# Fitting a nanobody to an acidic face of DUF6894

How does a binder grip a surface crowded with negative charge? This site, on a DUF6894 domain-containing protein from Mesorhizobium, mixes aspartates and glutamates with a few hydrophobic side chains. Carboxylates are comfortable in water, so a binder that covers them must offer something in return.

The target sequence: MHRYFFDVYNTESQVLDDDGQLLESRERARQEALRILHDVAYEEMPDRELVKLTVKVRGETGAQMFEASLILTSGWSA

The starting nanobody (VHH): DVQLQASGGGSVQAGGSLRLSCVASQNNVFGLLGGWYRQVPGSQRERVALIVLGQTRYAGSVEGRFTISRDNAKNSIYLQMNNLKPEDSAVYYCRALFPETYWGQGTQVTVSS

Modelled complex:
Amino acid sequence: MHRYFFDVYNTESQVLDDDGQLLESRERARQEALRILHDVAYEEMPDRELVKLTVKVRGETGAQMFEASLILTSGWSA
Amino acid sequence: DVQLQASGGGSVQAGGSLRLSCVASQNNVFGLLGGWYRQVPGSQRERVALIVLGQTRYAGSVEGRFTISRDNAKNSIYLQMNNLKPEDSAVYYCRALFPETYWGQGTQVTVSS
């Protein structure tokens, strides 16, 4: 078990993870980051035509080890 | 493990108000996402009000009547529900993303005409 920290960014704001989550492996942390990205995007999509989200994973030393981004645009066709 | 405790439900007449509370067992649980959802038996759980990355979101049916707030010192989120209508009757669930999803047990809101 190691502690991983998940910082989440959009264009207006950021939420830095001060608490972290105990996970079995780096692969579990990668999967968790992608799940966070999905869950946050799902809640933002109904209200926004542009969604830009990034999740950065830090280890216990503070070093970033993984990053994923999602960009979604939507609009009615003319 | 994170635990969420929802409370504040009850029975009121149409036009009335209620305030729901959700207390988390740990600090900063609502920092990324905290929110309220509701469910009527036989239907899918629907979004009511959220704070996502510090920004509020409301379902169209409750905008202007409901207000979500967060008190980080008390590890809590709240839903102030004003001008309640019979169609607001449901079980209300609080949710946090930390970074896994956690749900409260729910609190019943019943609005009679």

Numbering is sequential along each chain, with no antibody scheme applied. All structures and binding changes here are computed predictions, not laboratory observations. Each candidate is built from, and compared with, the current lead, initially the starting nanobody.

## Candidate 1

With L50→K and R57→D in CDR2 and R95→Y in CDR3, predicted binding is weaker, and no reliable pose emerges. In the lead, L50 rests against the target's E43, R95 pairs with that same glutamate, and R57 forms salt bridges to target E44 and D47. Removing two positive partners and facing an acidic helix with aspartate probably hurts, though the three effects cannot be separated.

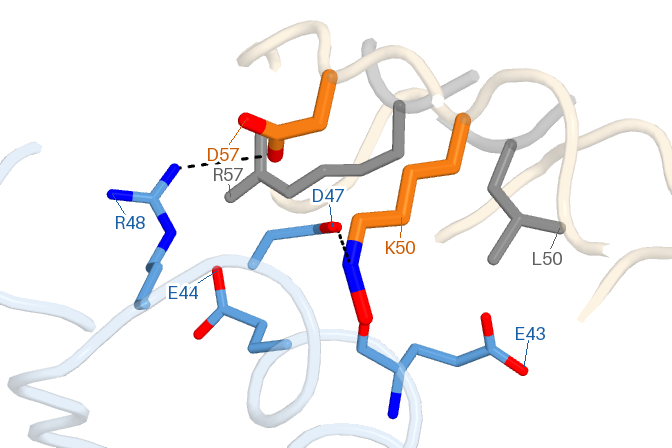
R57→D and L50→K near target E43, E44, D47 and R48, with old side chains gray, new ones orange and target residues blue. The close-ups each come from a single predicted structure, whose polar contacts are dashed; a bond that most other predictions lack is treated as absent in the text.

## Candidate 2

L32→W in CDR1 leaves predicted binding about the same. Leucine touches the target's V8 and V40, while tryptophan covers F6, V8, V15 and I36. A few contacts disappear elsewhere, including binder P99 against target I36, which may offset the wider coverage. The lead stands.

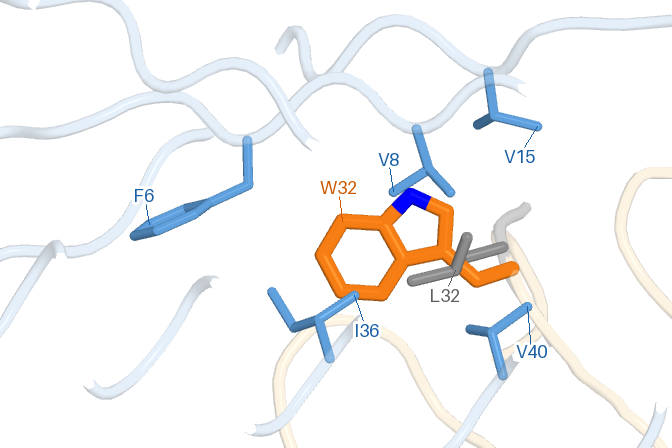
L32→W among target F6, V8, V15, I36 and V40.

## Candidate 3

G31→K in CDR1, together with R57→K, is predicted to bind better. Glycine only grazes the target's V15. Lysine lies against it, hydrogen bonds to the backbone of L16 and forms a salt bridge with D18. Binder K57 keeps the bridge to target D47 but now just leans on E44. Placing a positive charge beside the acidic loop is the likelier source of the gain, though neither change is tested alone. Both carry forward.

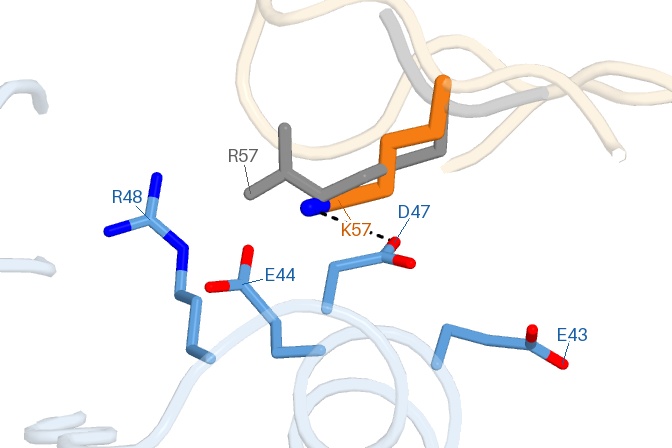
R57→K beside target E43, E44, D47 and R48.

## Candidate 4

L53→Q in CDR2 is strongly disfavored by the calculation, which finds no dependable pose. The binder's leucine nestles among target V8, N10, V15 and V40, with its backbone hydrogen bonded to S13. A polar amide presumably makes a poor substitute among three valines.

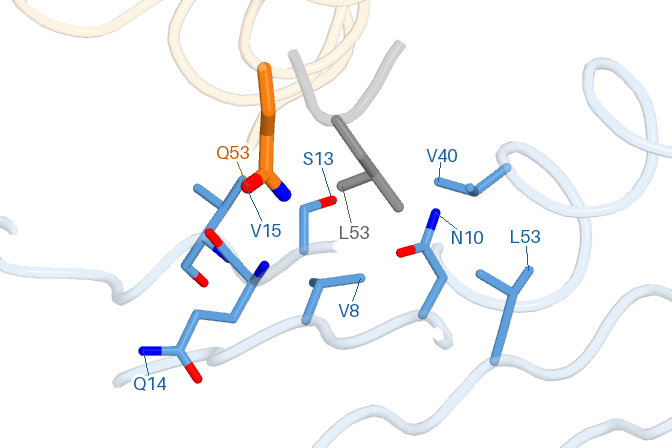
L53→Q, overlaid on the earlier pose, with target V8, N10, S13, V15 and V40.

## Candidate 5

Combining L53→M with K57→R makes predicted binding much weaker, and the pose is uncertain. The starting design docks with R57, so suspicion falls on methionine. The target's valine cluster may need leucine's branched shape as well as its hydrophobicity, but this pair cannot prove it.

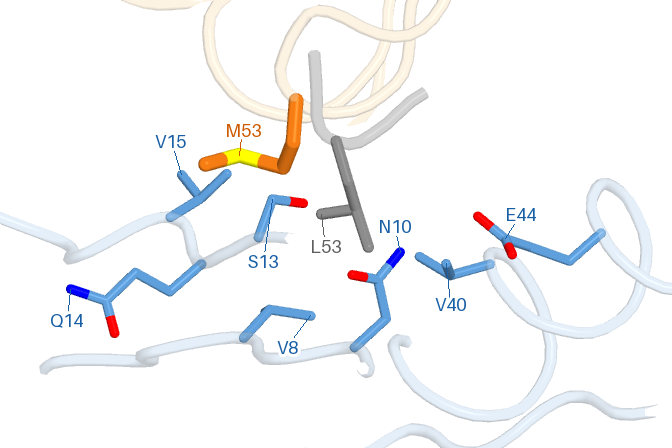
L53→M, overlaid on the earlier pose, with target V8, N10, V15 and V40.

## Candidate 6

The CDR3 pair L97→N and P99→N is predicted to bind far worse, with no trustworthy pose. In the lead, L97 lies against target D39, and P99 against Q21 and I36. Two asparagines give up nonpolar surface and proline's backbone restraint, either of which could unsettle the loop.

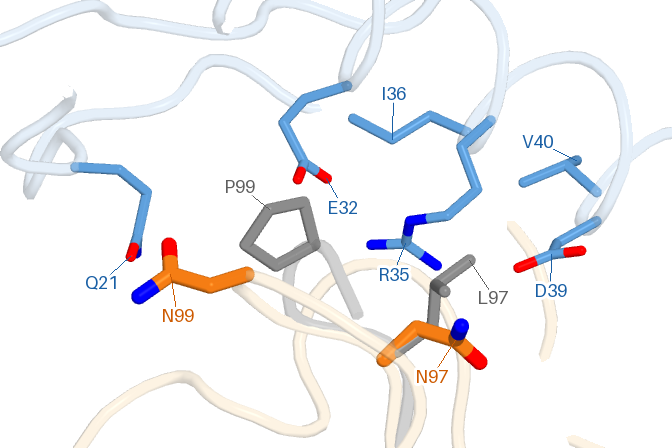
P99→N and L97→N near target Q21, R35, I36 and D39.

## Candidate 7

E100→W in CDR3 makes little difference to predicted binding. The glutamate sits near a like charge, the target's E32, whereas tryptophan lies across E32 and R35. Binder F98 also gains contacts while P99 loses target I36. The apparent improvements yield no clear gain, and the lead is unchanged.

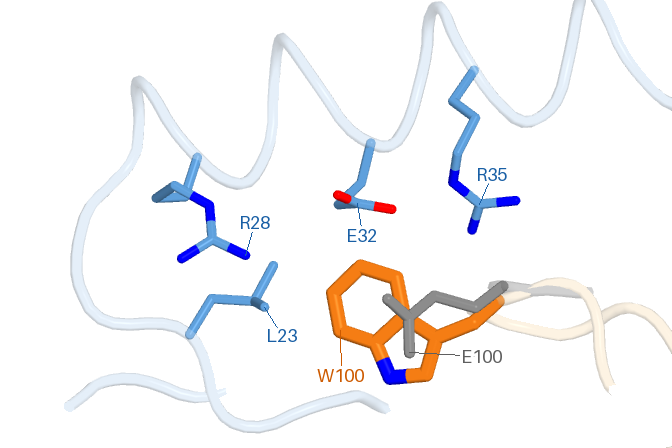
E100→W with target L23, R28, E32 and R35.

## Candidate 8

The calculation strongly disfavors L33→K, K57→L and E100→R, one substitution in each CDR, and cannot place the binder reliably. L33 had rested on the target's E43, K57 had paired with D47, and E100 had been near E32. Whichever change is responsible, extra net positive charge is no guarantee on this acidic surface.

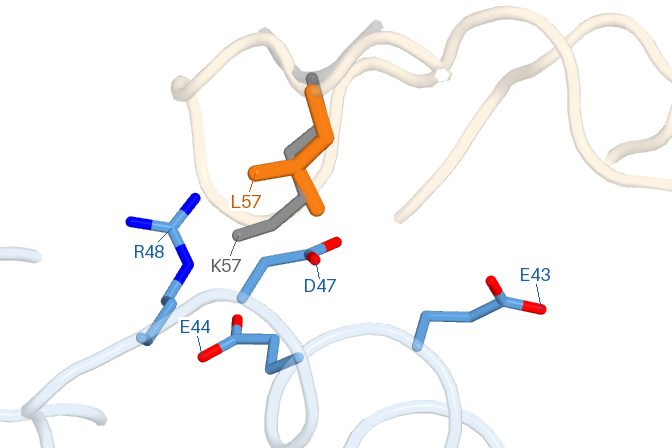
K57→L beside target E43, E44, D47 and R48.

## Candidate 9

After V52→G in CDR2, predicted binding is much weaker and no convincing pose remains. Valine only brushes the target's V40 and E44, so direct contacts do not explain the result. Glycine may loosen the loop that positions the binder's L53.

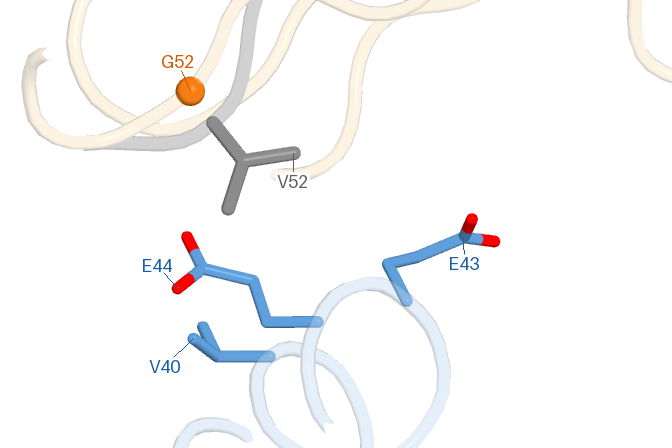
V52→G near target V40, E43 and E44.

## Candidate 10

L32→Y gives much stronger predicted binding. Tyrosine keeps leucine's contacts with target V8 and V15 and adds hydrogen bonds to D17 and the backbone of F6. Next door, binder K31 gains a salt bridge to D17 while losing its bond to the target's L16. Since tryptophan brings no gain here, a well-placed hydroxyl probably matters more than bulk. This becomes the current lead.

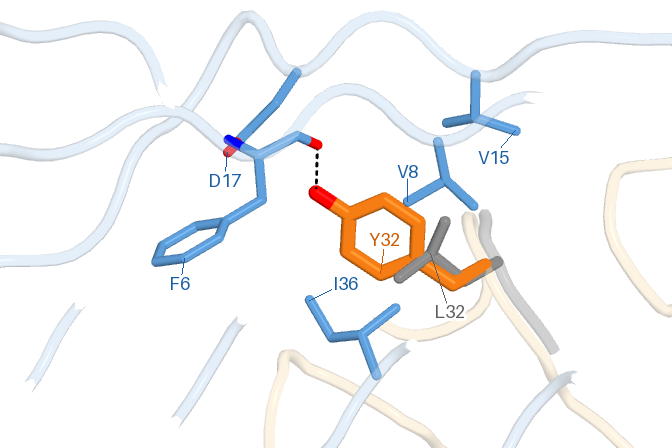
L32→Y among target F6, V8, V15, D17 and I36.

## Candidate 11

With K57→R and the CDR3 substitution T101→S, the nanobody is predicted to bind worse. Arginine pairs with the target's E44 but gives up lysine's salt bridge to D47. Binder position 101 scarcely reaches target D39 either way. The changed pairing is a plausible cause, though it is not isolated, and both substitutions are dropped.

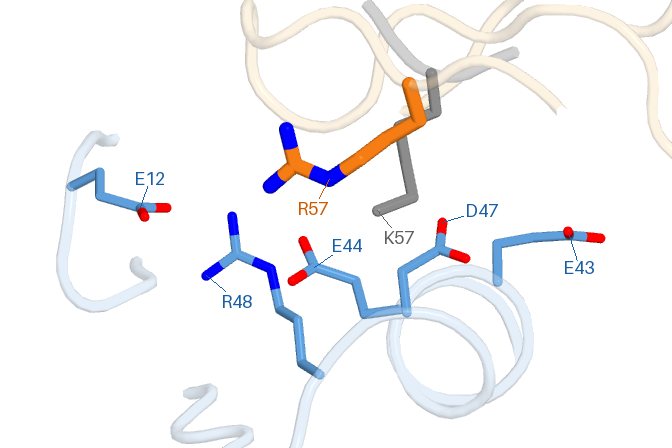
K57→R beside target E43, E44, D47 and R48.

## Candidate 12

Three neighboring substitutions, P99→S, E100→L and T101→S, are favored by the calculation. Serine 99 gives up proline's contacts with target Q21, E32 and I36, and S101 has no steady partner. Binder position 100 moves from the target's R35 to Y42, where leucine meets an aromatic side chain. Binder Y32 also gains contact with target I36. CDR3 seems to resettle while shedding a negative charge, and all three changes enter the lead with shared credit.

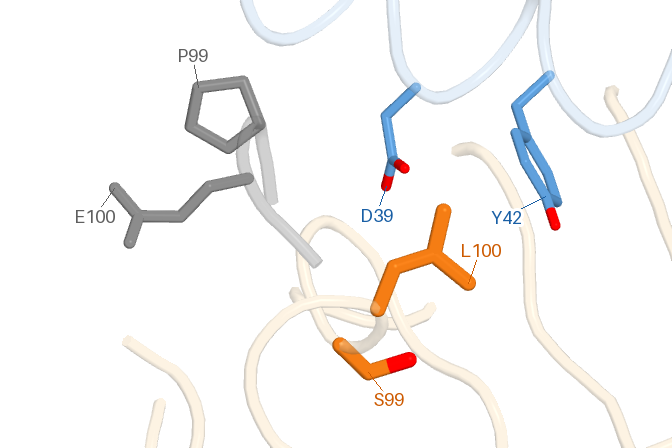
P99→S and E100→L with target D39 and Y42, the old binder overlaid on the new pose.

## Candidate 13

Predicted binding is far weaker with V52→I, R95→T and L100→N. Isoleucine extends valine's contact with target E44 to V40 and E43. Threonine, however, loses arginine's salt bridges to D39 and E43, and asparagine trades the Y42 contact for a hydrogen bond to D39. Leaving two carboxylates without their arginine is a likely cost, although the substitutions are not separated.

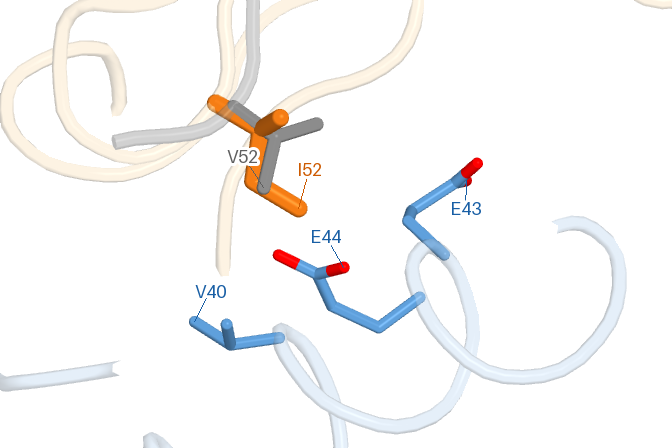
V52→I near target V40, E43 and E44.

## Candidate 14

Y32→N is predicted to bind much worse. Tyrosine in the current lead spans target F6, V8, V15 and I36 and bonds to the F6 backbone, while asparagine retains only V8. It can form hydrogen bonds too, but appears too short to reach that backbone or cover the patch.

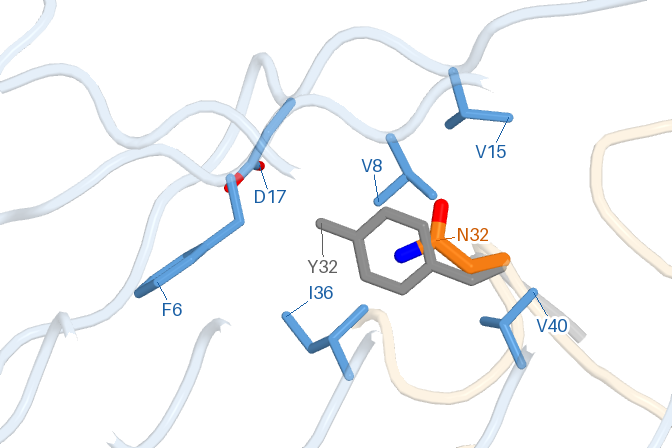
Y32→N among target F6, V8, V15, D17 and I36.

## Candidate 15

K31→D paired with R95→K is heavily disfavored by the calculation. K31 has been forming salt bridges with the target's D17, D18 and D19. Aspartate loses all three and brings a like charge toward that loop. Binder K95 keeps target E43 but misses D39, which arginine's broader head also reaches. Both losses could contribute.

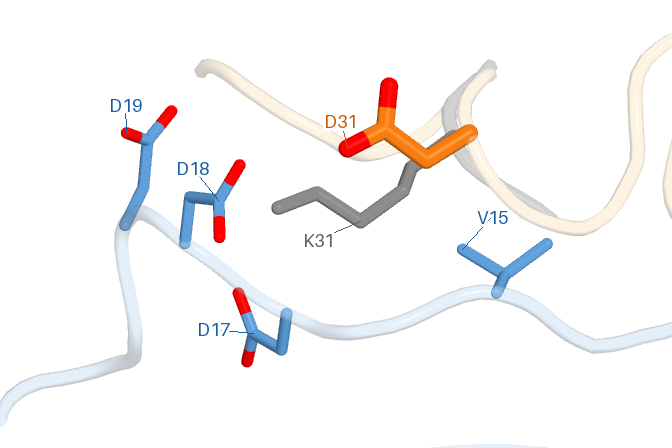
K31→D beside target V15, D17, D18 and D19.

## Candidate 16

L97→R weakens predicted binding. Leucine simply rests on the target's D39, whereas arginine forms salt bridges with E32 and D39 and touches I36. Meanwhile, binder R95 loses its own bridge to D39, and K57 loses a hydrogen bond to the backbone of target E43. The new arginine may be competing for an acid that already has a partner.

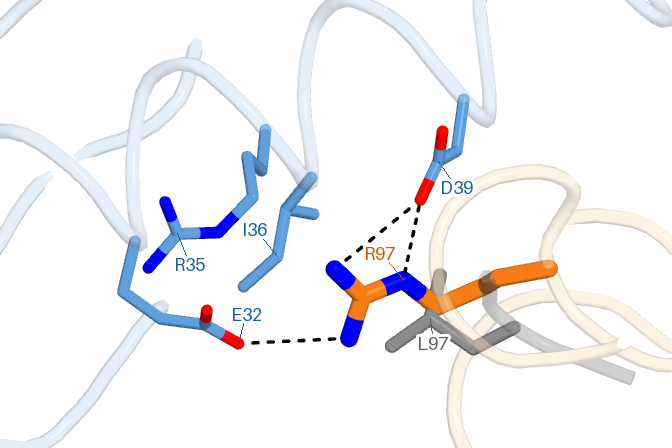
L97→R with target E32, R35, I36 and D39.

## Candidate 17

Y32→L, a return to the starting residue, is predicted to bind worse. Leucine holds on to target V8 and V15 but loses F6, I36 and the backbone hydrogen bond. The penalty is smaller than with asparagine, suggesting that nonpolar coverage supplies part of tyrosine's value and its ring and hydroxyl add the rest.

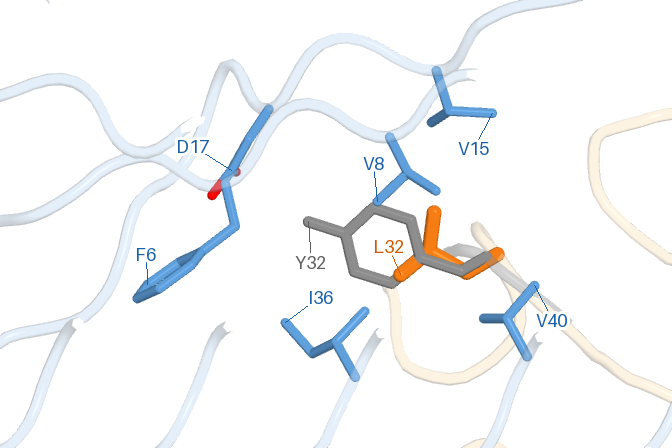
Y32→L among target F6, V8, V15, D17 and I36.

## What this target wants from a binder

Candidate 12 is the best design overall, with far stronger predicted binding than the start and a confidently modelled interface. It carries G31→K, L32→Y, R57→K, P99→S, E100→L and T101→S.

Its sequence: DVQLQASGGGSVQAGGSLRLSCVASQNNVFKYLGGWYRQVPGSQRERVALIVLGQTKYAGSVEGRFTISRDNAKNSIYLQMNNLKPEDSAVYYCRALFSLSYWGQGTQVTVSS

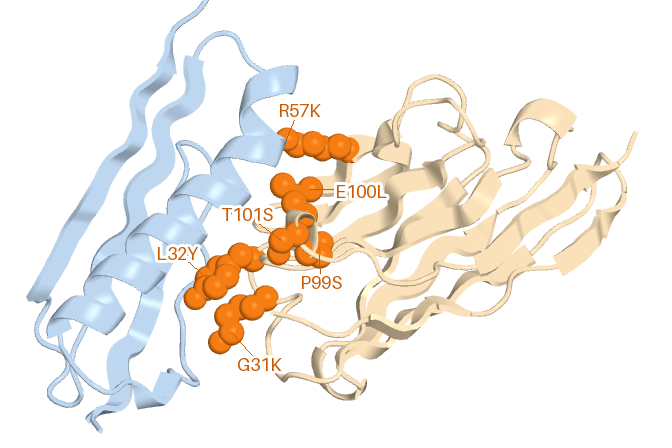
The final complex, with the target pale blue, the binder pale orange and side chains that differ from the start as orange spheres.

On the target's hydrophobic patch, the predictions favor tyrosine at binder position 32, covering F6, V8, V15 and I36 while bonding to the backbone. They also favor leucine at binder position 53 among the valines, with V52 beside it. These positions have the clearest support, because each is tested alone.

Around that patch, they favor positive charges in specific places: K31 at the target's D17–D19 loop, R95 between D39 and E43, and K57 at E44 and D47. This evidence comes from combined substitutions. The binder's framework residues Y37 and R47, never varied, also engage target E43. In CDR3, nonpolar L97, F98 and L100 lie along the target helix from E32 to Y42.

The predictions argue against a small polar residue at binder position 32, glutamine at 53, glycine at 52 and, less directly, aspartates facing the target's acids. Added positive charge looks most useful where it finds an unpaired carboxylate and leaves existing pairs intact.